The binder, a nanobody, covered a mixed surface of helices, strands and loops on an endonuclease domain-containing protein from Bacteroidota. This surface offered a hydrophobic patch, an exposed strand edge and several charged side chains.

Target sequence: MNAYKRVLSFAREMRKNPTPAEKYFWGKVRNRQLDGKKFNRQFIMQHDEVMDVPHFFIADFYCHEHRLVVELDGGIHKQQADYDKIREEVLKEMGFSIIRFPNELVLGDWPTVERRLRSCWL

Starting binder sequence: QVQLVESGGGLVQAGGSLRLSCAASGRTLEIYLMGWFRQAPGKEREIVGAIDTSTGGTYYADSVRGRVTISRDYAQNTVYLQMNSLKPEDTAVYYCAAALFYSRRGLPDPKMYAYWGQGTQVTVSS

Co-folded model of the target and the binder:
């Protein structure tokens, strides 16, 4: 079984079973509703290759026009933040931008999320 | 393709320490994101922590943060879970697991991990 088939299956399952914050975010950005931008959910990207084996990353949301990865987080702890910094550096070297929102911000203060998203392309 | 075998479990007194090992064979562990999970009787399997073996980045669940460390040894093709200040609630079967991709939401989800060891029992007495 190859790595790509496994990542495809997992991404499909996540699209089928979104978290409440993911469902809300998608409802706000789908169909180019936010400034005409196209967002994809559970977007598969290859971020490196180790020993000729591709490593994939599944982004919660991705805006193609701005190479913007959006990650929703149920909670941020120092250790997970450090882990994310390492991966963020790899993605930035590949030309992506990354923005993260806590789930409670997405669900409770969409105007702030919207303003921060717009700052990535204004 | 990769086979994983956990070892190092056993009986330990509360407050004690234990190091679990996950020996990998068939493929080098360098190509995997490695996770440690545990399952107590009557509970669902839950993440303890994970390591991206290529970068060294780690993650730890809140229930164990500050008490555990995950490390790797490429020469031995092994990952370790060092557990300190053990509590009776740490009693569980501990599993190591390997994944070929990363999803932030998927990191604690057992379905992200394609390969699993058979598990090793850790029992913490009061």
């Amino acid at each position: 079984m190859n790595a790509y088939k496994r990542v495809l299956s997992f991404a499909r399952e996540m699209r089928k079973n979104p978290t409440p914050a993911e469902k809300y975010f998608w409802g706000k950005v789908r169909n180019r509703q936010l400034d005409g931008k196209k967002f994809n959910r559970q977007f598969i990207m290859q971020h490196d290759e180790v020993m000729d084996v591709p490593h994939f990353f599944i982004a919660d949301f991705y805006c193609h026009e701005h190479r913007l990865v959006v990650e929703l987080d149920g909670g941020i702890h120092k250790q997970q933040a450090d882990y994310d910094k390492i991966r963020e550096e790899v993605l930035k070297e590949m030309g992506f931008s990354i923005i993260r929102f806590p789930n409670e911000l997405v669900l409770g203060d969409w105007p702030t999320v919207e303003r921060r998203l717009r700052s990535c392309w204004l | 393709q990769v086979q994983l075998v956990e070892s190092g479990g056993g009986l330990v007194q509360a407050g004690g320490s234990l190091r679990l090992s996950c020996a990998a064979s068939g493929r080098t562990l360098e190509i995997y994101l490695m996770g440690w999970f545990r399952q107590a009787p009557g509970k669902e399997r839950e993440i303890v922590g994970a390591i991206d073996t290529s970068t060294g980045g780690t993650y730890y669940a809140d229930s164990v943060r500050g008490r555990v460390t995950i490390s790797r040894d490429y020469a031995q093709n092994t990952v370790y879970l060092q557990m300190n200040s053990l509590k009776p609630e740490d009693t569980a079967v501990y599993y190591c697991a390997a994944a070929l991709f990363y999803s932030r939401r998927g990191l604690p989800d057992p379905k992200m991990y394609a390969y699993w060891g058979q598990g090793t029992q850790v029992t913490v007495s009061s």

All structures and binding outcomes here were computed, and none was tested by experiment. Each design was made from the baseline, meaning the best design so far, and compared with it. Residues belong to the binder unless assigned to the target.

## Design 1: F101->Y

When it came to F101->Y in CDR3, predicted binding got worse. F101 had nestled among target R6, V7, F10, F56 and I58. This largely nonpolar site may accommodate a hydroxyl poorly, although the variant could not be placed reliably.

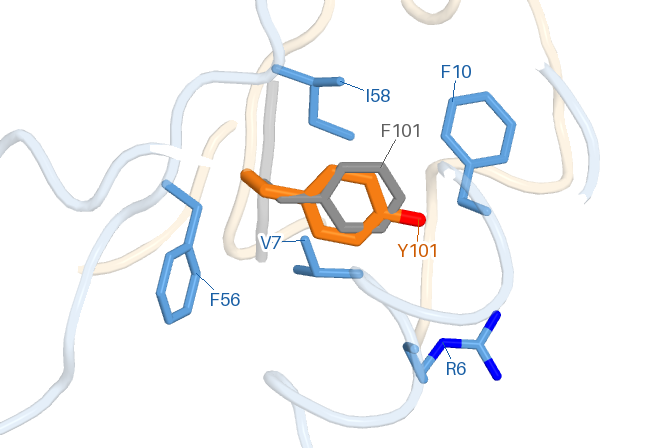
F101->Y near target F10, F56 and I58, with the old side chain gray, the new one orange and target residues blue. Here and below, any dashes link polar atoms that lie close in one sampled model; the text follows the consensus of the predictions, so the two can differ.

## Design 2: I31->Y, D52->M, F101->L

In terms of predicted binding, I31->Y, D52->M and F101->L made the binder inferior to the baseline. I31 in CDR1 had touched target V50, M51 and V53, while D52 in CDR2 had paired with target R87. Losing that charge or the F101 ring could have mattered, but the new contacts were uncertain.

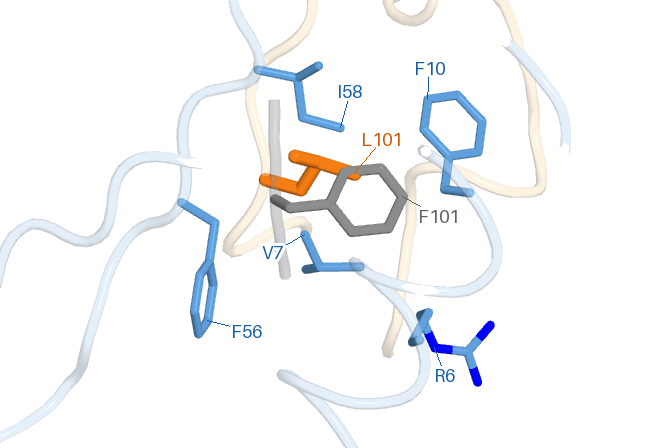
F101->L near target V7, F10, F56 and I58.

## Design 3: Y59->Q, M112->I, Y113->Q

The Y59->Q, M112->I and Y113->Q variant showed far poorer predicted binding. Y59 in CDR2 had rested against target Q80, while in CDR3, M112 had met target F10 and Y113 had grazed target R6. No dependable complex emerged, and no single substitution could be blamed.

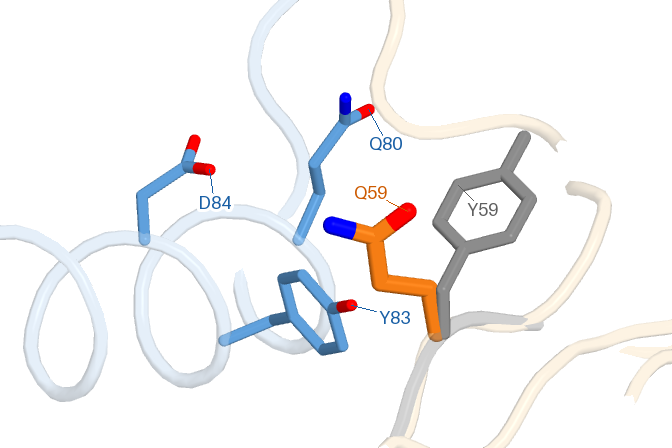
Y59->Q, overlaid on the earlier pose, near target Q80, Y83 and D84.

## Design 4: S103->L

With S103->L applied in CDR3, predicted binding was reduced. The small serine had fitted against target M14 and I58. Leucine suits such neighbors chemically, so its bulk may have been the difficulty, though its placement remained unresolved.

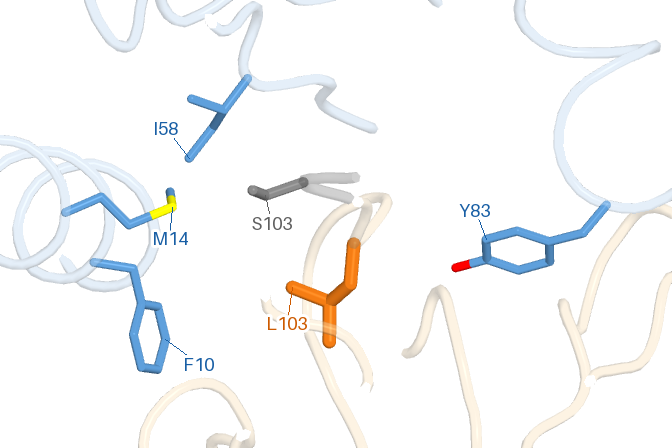
S103->L near target F10, M14 and I58.

## Design 5: R105->F

For R105->F in CDR3, the binding prediction was unfavorable. R105 had lain along target M14 and T19, hydrogen-bonded to the backbone of target N17 and formed a salt bridge with target E22. The new arrangement was uncertain, but phenylalanine can supply neither polar interaction.

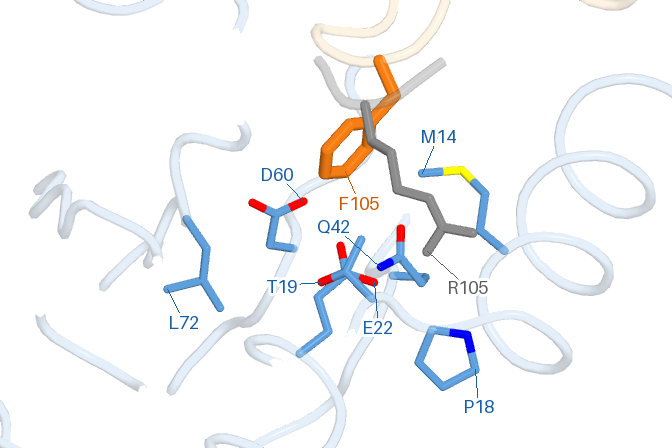
R105->F near target M14, T19 and E22.

## Design 6: L33->D

Judged against the baseline, the L33->D variant's predicted hold on the target was firmer. In CDR1, leucine had simply leaned on target Y83. Aspartate hydrogen-bonded to target H55 and Y83 and formed a salt bridge with target R87, which probably outweighed I31's lost contacts with target M51 and H55. This design became the baseline.

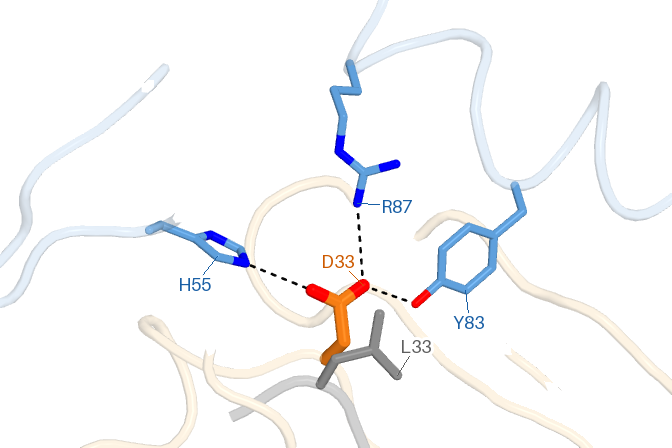
L33->D near target H55, Y83 and R87.

## Design 7: T58->V, R105->L

When it came to T58->V with R105->L, predicted binding got much worse. T58 in CDR2 had only skimmed the target, so losing the polar bonds of R105 seemed the likelier cause, consistent with design 5. No trustworthy pose was available to confirm this.

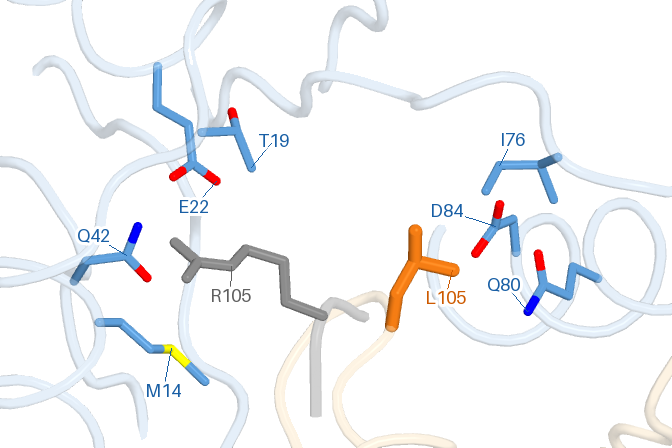
R105->L near target M14, T19 and E22.

## Design 8: L107->I

In predicted binding, L107->I left the binder inferior to the baseline. This CDR3 leucine had touched target Q80 and Y83, whereas isoleucine reached only the latter. D33 also lost its bond to target H55, although I31 regained its earlier contacts. Branching nearer the backbone may have spoiled the fit.

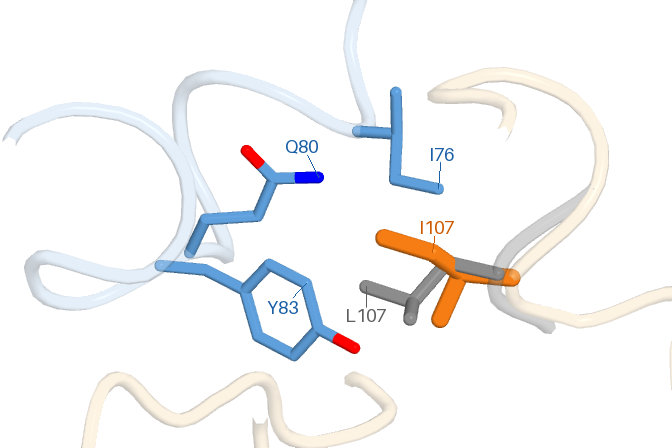
L107->I near target I76, Q80 and Y83.

## Design 9: F101->M, Y102->D, R105->K

The F101->M, Y102->D and R105->K variant showed much poorer predicted binding. Y102 had paired its backbone with target F56 and I58 and laid its side chain against target F57, Y83, D84 and R87. Three CDR3 anchors changed together, so their effects were inseparable, and the resulting complex was unreliable.

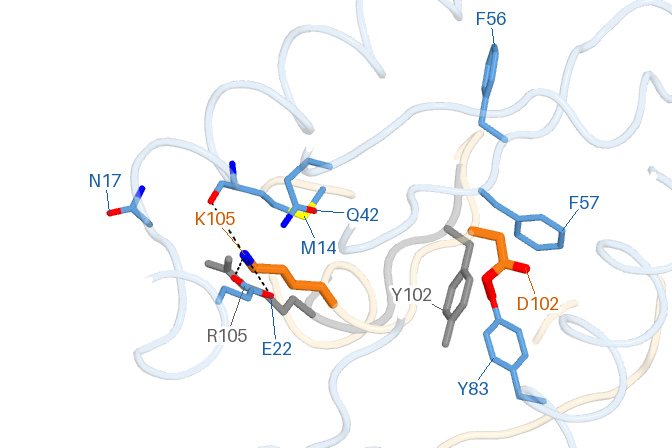
Y102->D and R105->K near target E22, F56, F57 and Y83.

## Design 10: I51->L, D109->E, Y113->S

With I51->L, D109->E and Y113->S applied, predicted binding was greatly reduced. I51 in CDR2 had brushed target Y83. In CDR3, D109 had touched target F10, and Y113 had made a backbone hydrogen bond with target R6. These modest contacts did not explain so large a loss, and the new ones were undetermined.

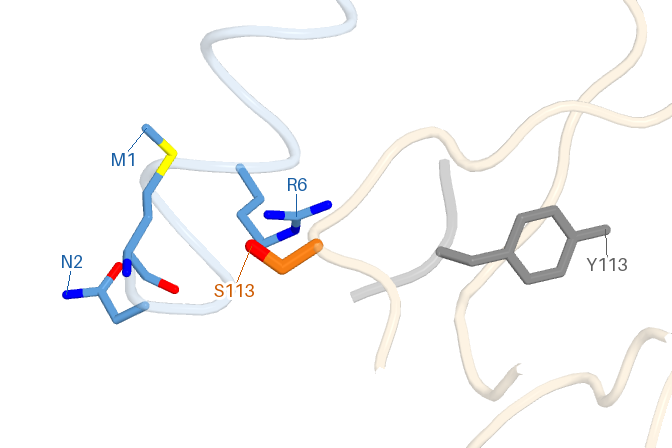
Y113->S, overlaid on the earlier pose, near target M1, N2 and R6.

## Design 11: L29->P, S54->N

For L29->P with S54->N, the binding prediction was favorable. Neither original residue had made steady contact. Now P29 in CDR1 lay against target M51 and V53 and made a backbone hydrogen bond with target H55, to which N54 in CDR2 also bonded. Y32 engaged target H47 and H55, while D33 lost its bond to the latter.

Proline may have stiffened its loop in a useful shape, and asparagine reaches farther than serine, but neither was tested alone. Both were carried forward.

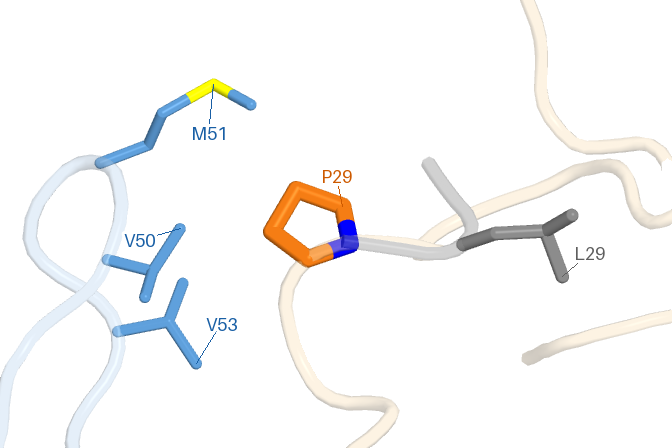
L29->P, with the old binder overlaid on the new pose, near target V50, M51 and V53.

## Design 12: D52->F

Judged against the baseline, the D52->F variant's predicted hold was far looser. Phenylalanine still touched target Y83 but lost the backbone hydrogen bond to it and the salt bridge with target R87. The binder shifted, perhaps to accommodate the ring, and P29 lost its contacts.

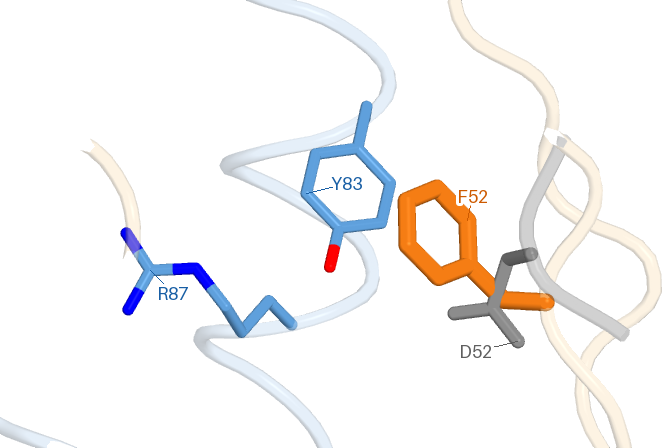
D52->F near target Y83 and R87.

## Design 13: L100->R

When it came to L100->R in CDR3, predicted binding got worse. Leucine had rested against target R6, whereas arginine met target A3, and both F101 and M112 lost contact with target M14. Repulsion from target R6 may have disturbed the loop.

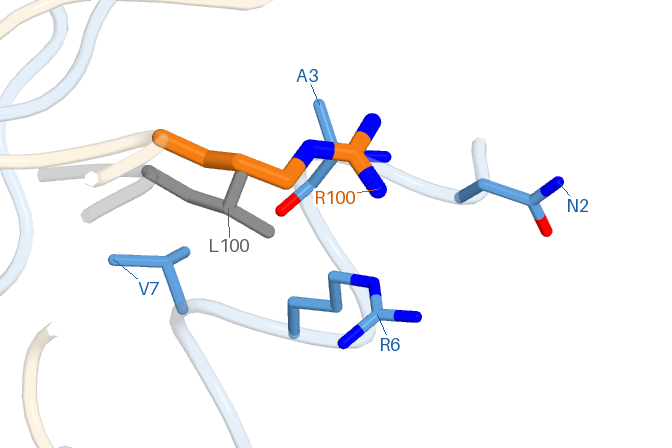
L100->R near target A3, R6 and V7.

## Design 14: I51->L, R104->S

In terms of predicted binding, I51->L and R104->S made the binder far inferior to the baseline. Position 51 grazed target Y83 before and after. In CDR3, S104 hydrogen-bonded to target D60, E71 and L72, but arginine's salt bridges with target D73 and D84 vanished. This acidic patch probably preferred a positive charge, although I51->L may have contributed.

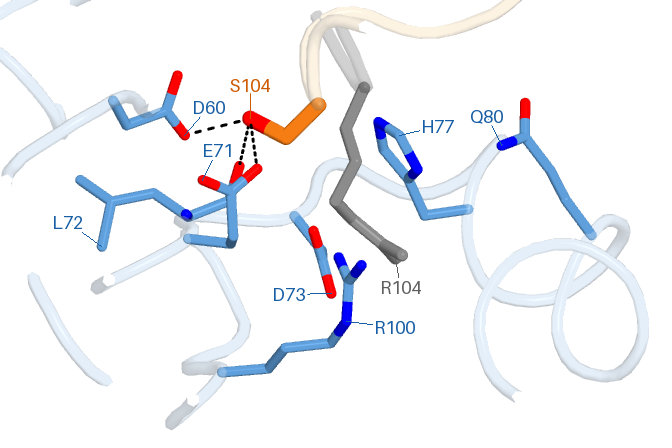
R104->S near target D60, E71, L72 and D73.

## Design 15: D33->L, T53->V, T58->N

The D33->L, T53->V and T58->N variant showed better predicted binding. D33 had by now retained only its hydrogen bond to target Y83, so restoring leucine perhaps cost little. Neither L33 nor the binder's V53 in CDR2 made steady contact, and N58 merely brushed target Y83.

The benefit may have been indirect: Y32 gained contact with target F57, and N54 settled against target H47 and H55, although D52 lost its salt bridge. The contacts singled out no substitution, and all three were carried forward.

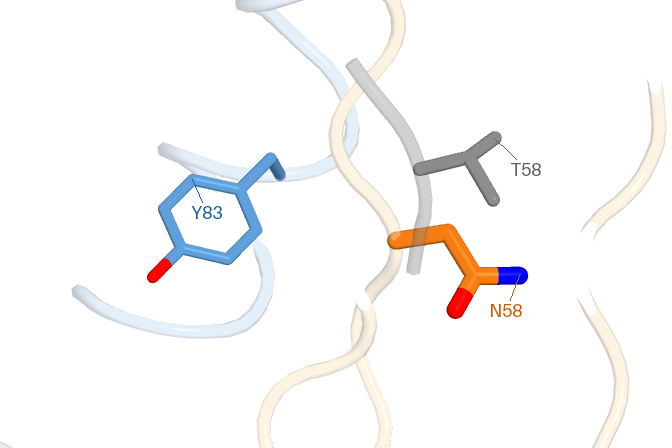
T58->N near target Y83.

## Design 16: E30->D, Y32->N, R104->N

With E30->D, Y32->N and R104->N applied, predicted binding was sharply reduced. In CDR1, position 30 lost only glancing contacts. N32 stayed near target H55 and F56 but lacked tyrosine's hydrogen bonds to target H47 and R87. N104 replaced the salt bridge to target D73 with a hydrogen bond. Losing the ring, the charge or both could have explained the decline.

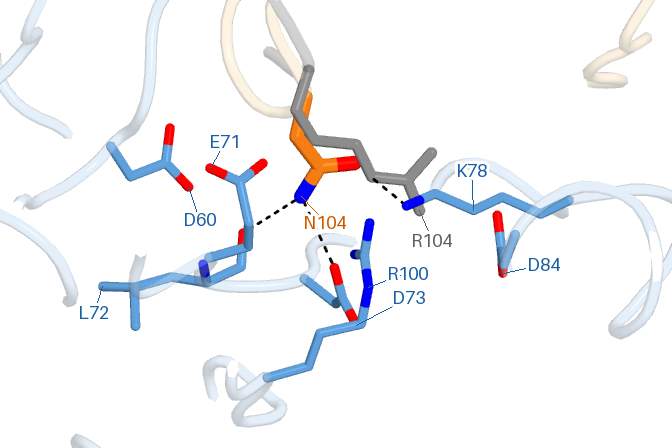
R104->N near target E71, L72 and D73.

## What the predictions favored

Design 15 was the best overall and was predicted to bind far better than the start. It carried L29->P, T53->V, S54->N and T58->N, with position 33 back to leucine.

Final binder sequence: QVQLVESGGGLVQAGGSLRLSCAASGRTPEIYLMGWFRQAPGKEREIVGAIDVNTGGNYYADSVRGRVTISRDYAQNTVYLQMNSLKPEDTAVYYCAAALFYSRRGLPDPKMYAYWGQGTQVTVSS

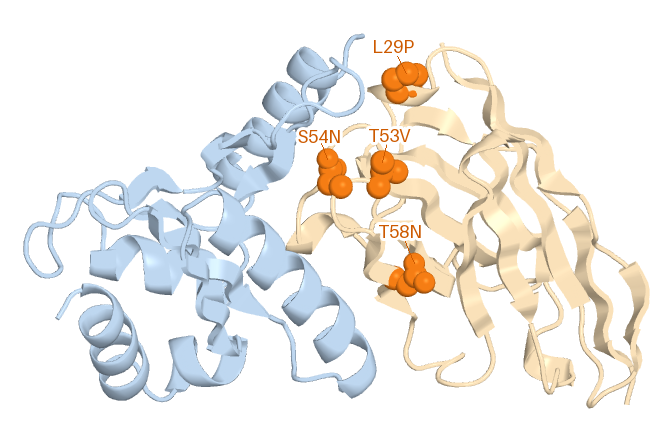
The final complex, with the target pale blue, the binder pale orange and side chains that differ from the start as orange spheres.

The predictions favored preserving the CDR3 core: phenylalanine at 101 in the hydrophobic patch, tyrosine at 102 along the strand edge, a small residue at 103, and arginines at 104 and 105 facing target D73 and E22. Around that core, they favored P29 and N54 together, with aromatic Y32, near target H55, and aspartate at 52 beside target Y83.

They disfavored a hydroxyl at 101, bulk at 52 or 103, arginine at 100, isoleucine at 107, and designs that removed either core arginine. Preferences at 32, 102 and 104 were less certain, since those positions changed only alongside others.